Nanobody design against a Salix leucine-rich repeat protein

A tryptophan in a loop, just past a short helix, is the landmark of this site on the leucine-rich repeat-containing N-terminal plant-type domain-containing protein from Salix. The structures and binding effects described here may be plausible, but all are computed and none is measured.

Target: MCSRVSDNNLNGTVPEFIGRWTQLQKLGLCATGLQGPIPRAIFLLENLTDLRISDTPGPEFPLPKVPNKMKYLVLRNINLNGTIPKEAWNVETTLDLTFNKLVGGLPSNKIRRKFTFLSGNLLTGTVAESFIQSNQYL

Starting nanobody: QVKLEESGGGLVQAGGSLRLSCAASGRTFSILKMGWFRQTPGKERELVAAITISDGSTHYADSVKGRFTISRDNAKSTVYLQMNSLKPEDTAVYYCAAILLNSLREYWGPGTQVTVSS

Predicted complex (target, then binder):
């Protein structure tokens, strides 16, 4: 799933320079050996359609507003807190927010997305039937 | 392990043209994207144009669209910036850059001065 970084010699923090490349459409930072904080500029990359960050220790932070073009958003085990912003529910194909510290409930609206993974969080409340019926894999 | 060298900068009158070249050497097969940034004193480098090496897709800053064209010659591992209809506000040091996202590395050339006089 996450294959953009193959060099196991990476150390230090997630680099800020990534935010300079504003044309980026895909970014994967999985099991890199790097630490947070994750630069907020990454979430300002308006052309992103595929963002995958996993297993990055660092300070807790709320999930920022998700870019409008996002198709694949995988933010696994990166110490997210707070509630899931409404824009994240618009991610087209894959929303994977597993193993974070997210709180709050699930939306009552239908979501036409192939994969939604939310396990390993602090979510609460009733799961609406419309939400269950609209997901192909939950 | 990637080295970038710019050429083609200089002094030109407003309305004129210049062509910058950026030759890449070393482990160039791992370069994912190349681009041109520019910097004026007291400001951060800004992206001017970028090209994806594998498919040639391009991106331009709004300030240069229609005037600048980025292109590549993969056989020579070289990227070009054709700058037409130059304006005094295009005056800057132009830097070539390359990014290898699979290893999170960014390489820069030493920069070339472009000066547009009125």

Numbering runs sequentially along each chain, without an antibody scheme. The tryptophan, target W21, meets binder K33, F37, A97, I99 and E106, while binder L104 lies against a hydrophobic patch around target L10 and P15. All replacements are in the binder, and each mutant is compared with the parent, the best design so far.

1. Applied to the parent, L to K at position 101 with R to W at position 105 is predicted to strongly disfavor binding. Both original CDR3 residues only graze the target, and the mutant cannot be placed reliably. One possible cost is the new charge near target L24 and L27.

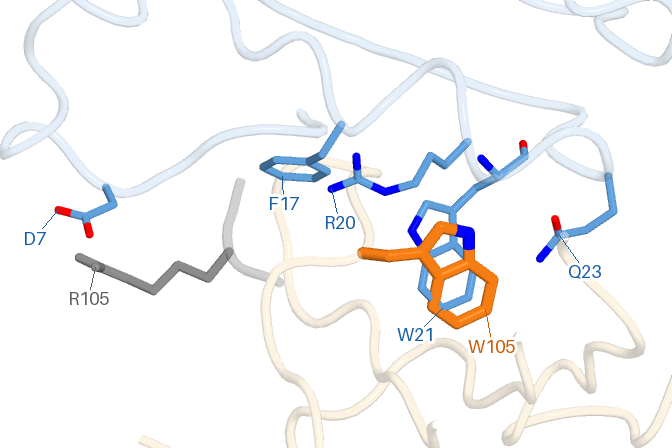
R to W at position 105, overlaid on the parent's pose, with the old side chain gray, the new one orange and target residues, including F17 and R20, blue. These views use one predicted model apiece and draw its polar contacts as dashes; the text follows the consensus of the predictions, so the two can differ.

2. The short version for A to L at position 97 with I to Y at position 99: much worse predicted binding. In the parent, both CDR3 residues rest on target W21, and I99 also meets target F17. No dependable pose emerges, perhaps because the larger side chains crowd the tryptophan.

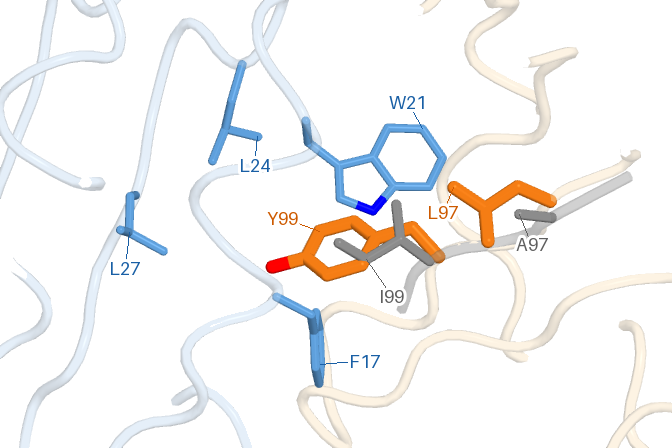
I to Y at position 99 and A to L at position 97, with target F17 and W21.

3. With L to I at position 104 and R to G at position 105, the mutant's modelled grip is looser than before. CDR3 residue 104 keeps target L10 and P15 but trades V5 and L29 for F17 and L34. The altered fit may be poorer, or glycine may make the loop too flexible.

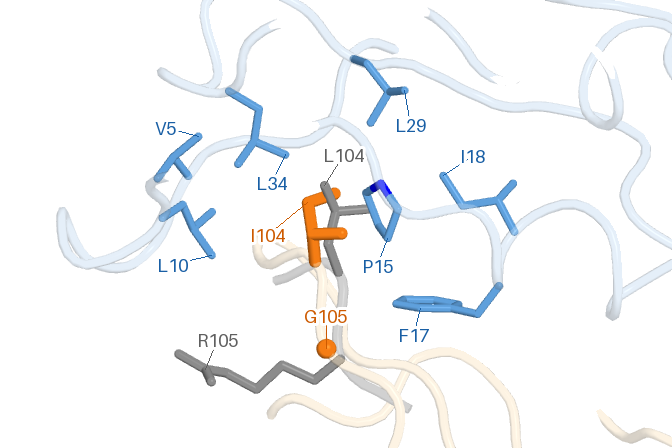
L to I at position 104 and R to G at position 105, with target L10, P15 and F17.

4. Applied to the parent, M to I at position 34 with R to Y at position 105 strongly disfavors computed binding. M34 in CDR1 only brushes target W21, as R105 does target F17. The mutant has no trustworthy pose, and these marginal contacts do not explain the loss.

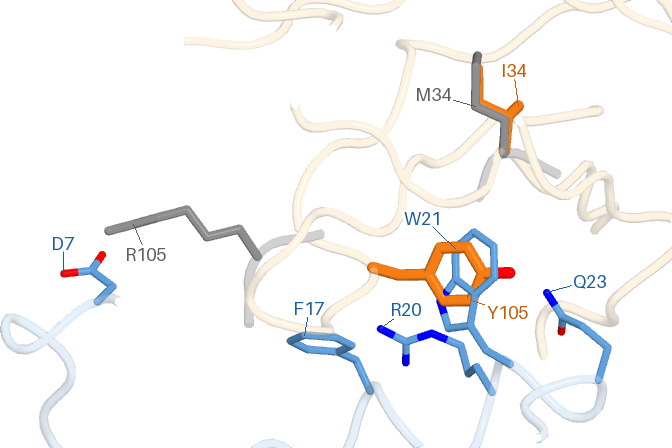
R to Y at position 105 and M to I at position 34, overlaid on the parent's pose near target F17 and W21.

5. The short version for K to T at position 33 with S to I at position 103: better predicted binding, and this becomes the parent. In CDR1, T33 keeps target W21 and gives up Q23 and L24, while I103 in CDR3 skims target D7 and L10. Removing a long, charged side chain from beside the tryptophan may help, though neither replacement is tested alone.

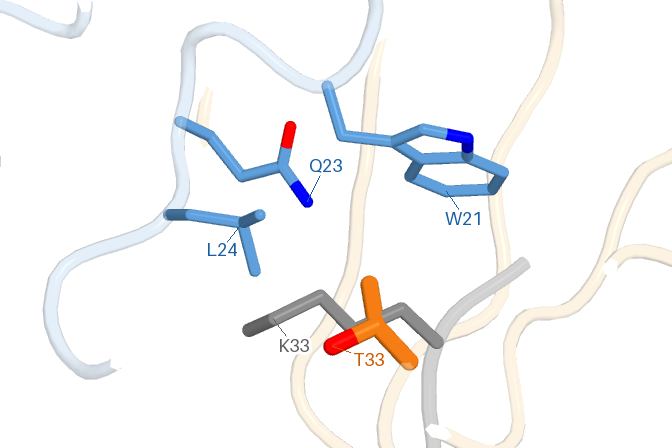
K to T at position 33, with target W21, Q23 and L24.

6. With I to L at position 99 and N to H at position 102, the predicted grip is tighter than before, and both replacements carry forward. L99 stays on target W21 and exchanges F17 for L24, while H102 in CDR3 lightly touches target R4. Leucine branches farther from the backbone, which may suit the space beside the tryptophan.

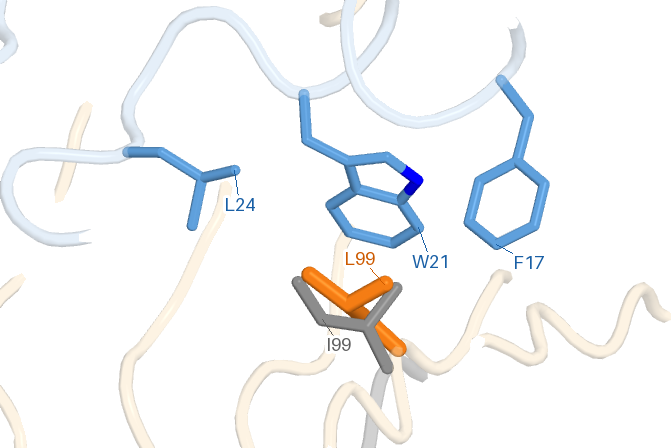
I to L at position 99, with target F17, W21 and L24.

7. Applied to the parent, L to N at position 101 with R to L at position 105 is expected to strongly disfavor binding. L101 now packs against target L27, whereas N101 merely brushes target S3. Residue 105 remains peripheral, so the lost hydrophobic contact is a plausible cause.

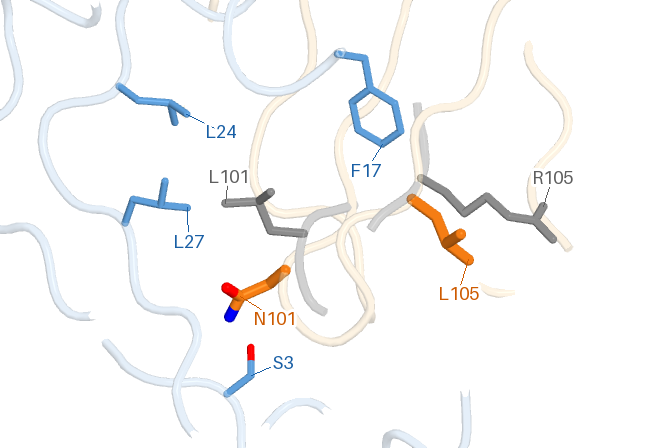
L to N at position 101 and R to L at position 105, with target S3, F17 and L27.

8. The short version for A to V at position 98 with E to K at position 106: far worse predicted binding. In CDR3, A98 hardly reaches the target, but E106 packs against target F17, forms a salt bridge with R20 and hydrogen-bonds to W21. The mutant has no reliable pose, possibly because lysine repels that arginine.

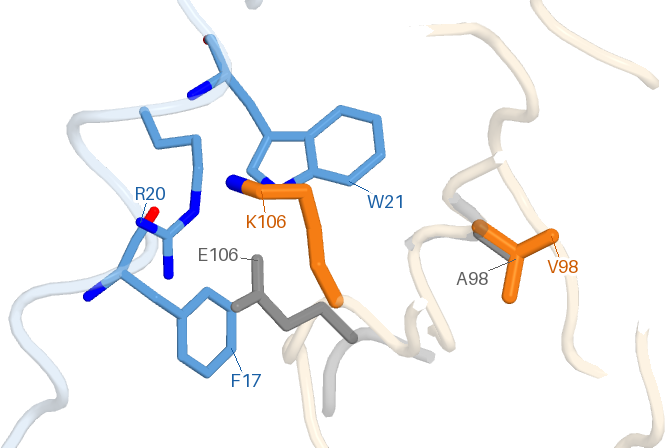
E to K at position 106 and A to V at position 98, overlaid on the parent's pose near target F17, R20 and W21.

9. With L to I at position 32 and T to L at position 33, the modelled grip is much looser than before. CDR1 gains contacts: I32 reaches target L29, and L33 adds target L24 and L27 to W21. However, the pose shifts, bringing binder L99 onto target F17 and taking framework L47 off target Q23. The extra bulk at position 33 may push the nanobody out of place.

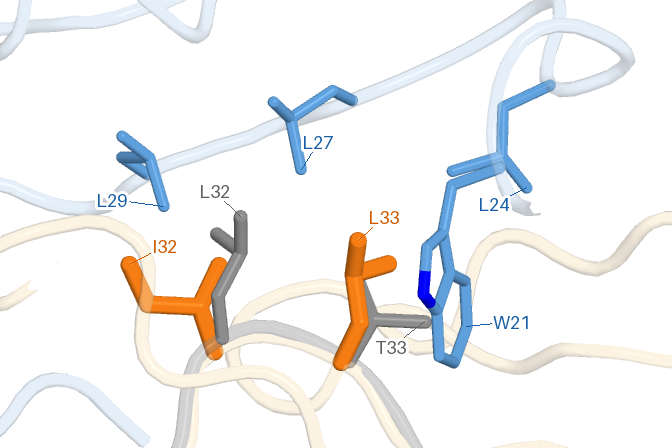
T to L at position 33 and L to I at position 32, with the parent overlaid on the new pose near target W21, L24, L27 and L29.

10. Applied to the parent, L to N at position 32 with L to I at position 101 is predicted to favor binding, and the mutant becomes the parent. Residue 32 has no consistent target contact in either form, and I101 keeps the hydrophobic packing against target L27. The contacts leave the gain unexplained.

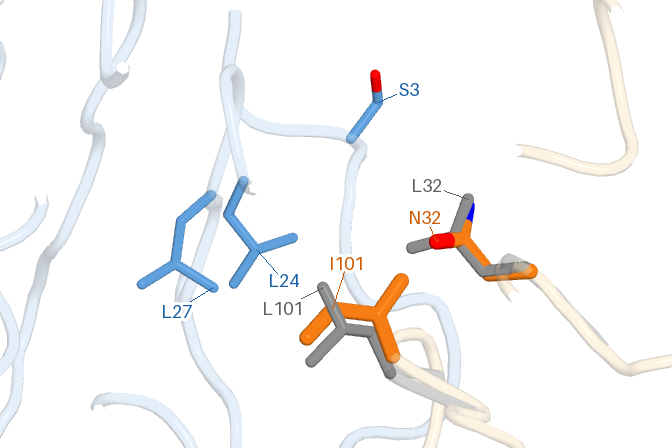
L to I at position 101 and L to N at position 32, with target S3, L24 and L27.

11. The short version for L to P at position 99 with E to T at position 106: much worse expected binding. Both parent residues engage target W21, and the mutant cannot be positioned with confidence. Proline may distort CDR3, and the short, neutral threonine cannot form the salt bridge to target R20.

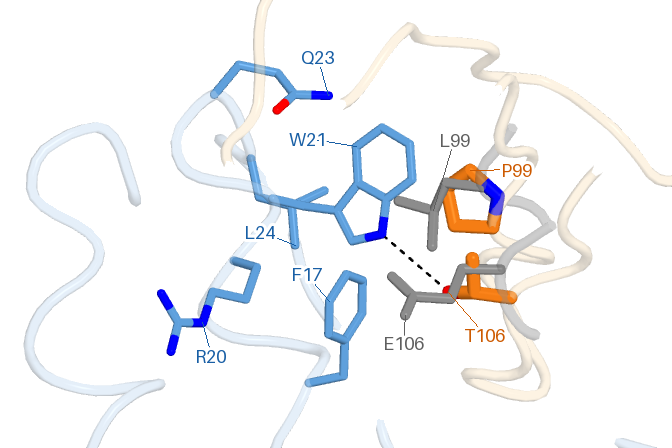
E to T at position 106 and L to P at position 99, with target F17, R20 and W21.

12. With I to N at position 103 and E to Q at position 106, the computed grip is looser than before. N103 stays marginal, while Q106 retains target F17 and the hydrogen bond to W21 but loses the salt bridge. Binder I101 also leaves target L27, and framework W108 leaves target R20. Since glutamine resembles glutamate in shape, the result suggests that the charge matters.

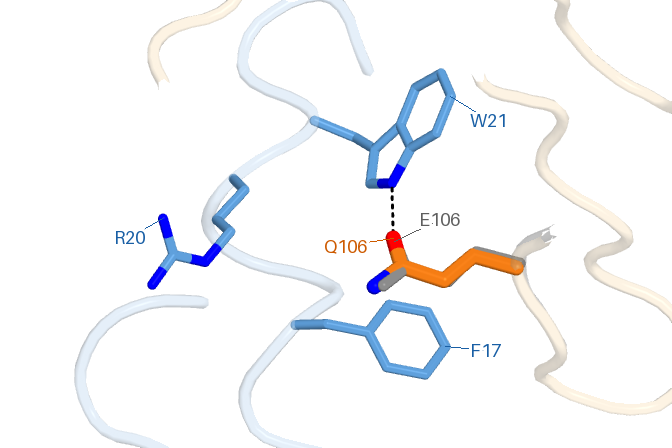
E to Q at position 106, with target F17, R20 and W21.

13. Applied to the parent, A to P at position 50 with L to D at position 99 strongly disfavors predicted binding. The nanobody adopts a different pose, in which CDR2 residue 50 moves from target Q23 to W21 and D99 has no stable partner. Aspartate is costly to bury and probably a poor substitute for leucine against the tryptophan.

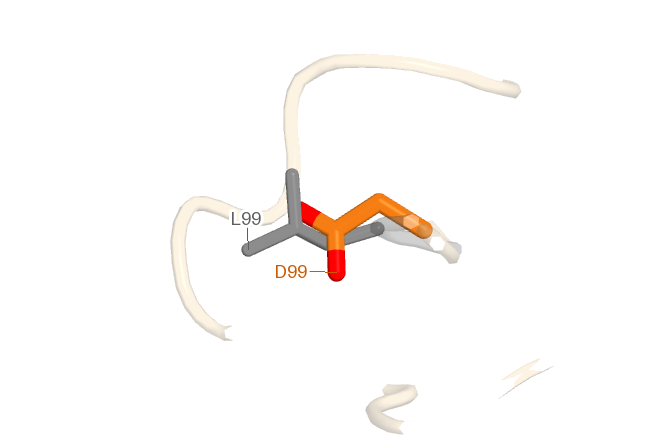
L to D at position 99, with the parent overlaid on the new pose and no target residue near enough to draw.

14. The short version for I to L at position 101 with I to F at position 103: little predicted change, so the parent stays. Residue 101 swaps packing against target L27 for a backbone hydrogen bond to S3, and F103 reaches target S6. Binder L104 trades target L10 for L34. The gains and losses may cancel.

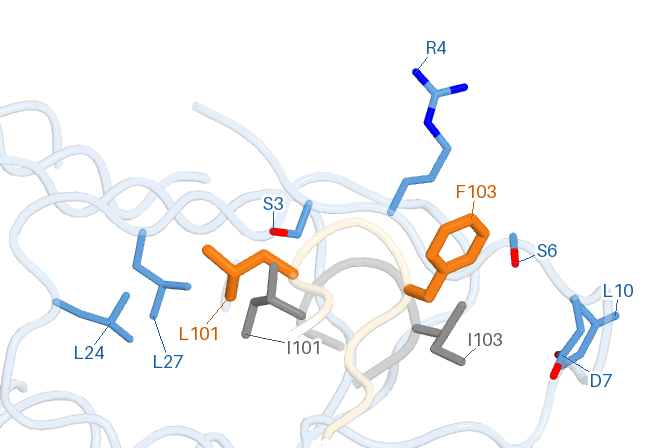
I to L at position 101 and I to F at position 103, with target S3, S6 and L27.

15. With H to D at position 102 and I to H at position 103, the modelled grip is about as tight as before, and neither replacement is kept. In the current parent, H102 packs against target R4 and hydrogen-bonds to its backbone. D102 gives this up and binder L104 loses target L10, but H103 may compensate by packing against target D7 and hydrogen-bonding to it.

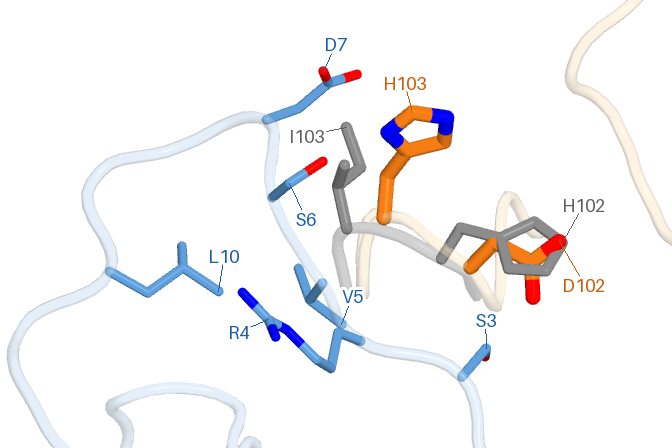
H to D at position 102 and I to H at position 103, with target R4, D7 and L10.

16. Applied to the parent, T to S at position 33 with L to V at position 104 is predicted to be roughly binding-neutral, and the parent stays. S33 keeps target W21 and adds a hydrogen bond to Q23. V104 holds target L10 and P15 while trading L29 for L34, and binder L99 gains target L24. Smaller side chains of similar chemistry seem tolerated in this pairing.

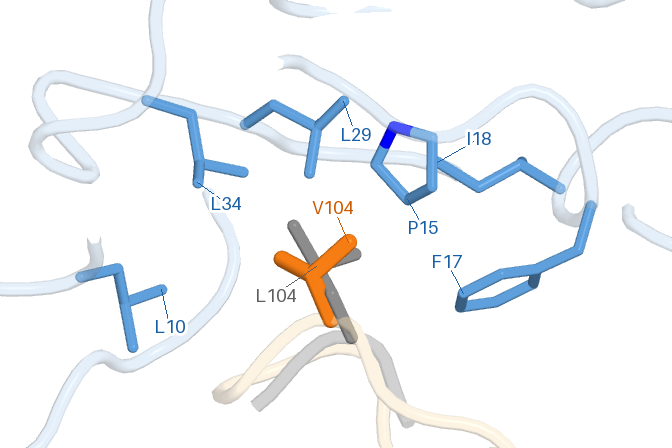
L to V at position 104, with target L10, P15, L29 and L34.

The best design overall is mutant 10: QVKLEESGGGLVQAGGSLRLSCAASGRTFSINTMGWFRQTPGKERELVAAITISDGSTHYADSVKGRFTISRDNAKSTVYLQMNSLKPEDTAVYYCAALLIHILREYWGPGTQVTVSS

It differs from the start by N32, T33, L99, I101, H102 and I103. Its predicted binding is far better than the starting nanobody's, with moderate confidence in the modelled interface.

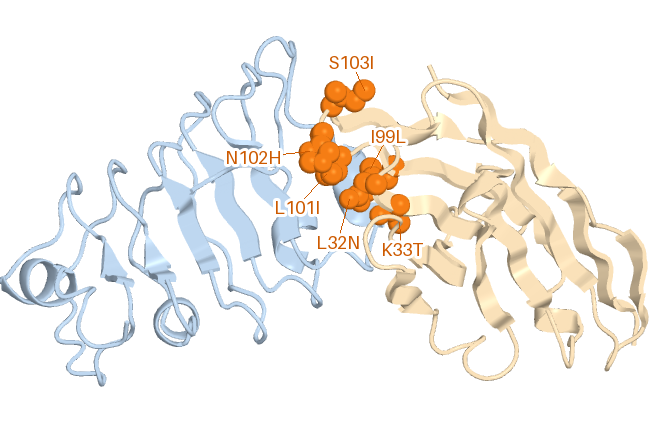
The final complex, with the target pale blue, the binder pale orange and the side chains that differ from the start as orange spheres.

The predictions favor a binder that surrounds target W21 without crowding it, using a small polar residue at position 33, F37, a compact A97 and an aliphatic L99. They favor glutamate at position 106 to engage target F17, R20 and W21, with framework F37 and W108 also covering that arginine. Binder L47, A50 and H59 pack around target Q23.

Along CDR3, the preference is for aliphatic side chains at position 101, near target L27, and position 104, near target L10 and P15. Binder H102 engages target R4, although positions 102 and 103 appear more accommodating. The models argue against losing the charge at position 106, placing polar or charged residues at position 101, putting proline or aspartate at position 99, and adding bulk at positions 33, 97 or 99. Every mutant that replaces binder R105 also fares worse, despite its slight contact. Because all replacements come in pairs, each single-position preference remains an inference.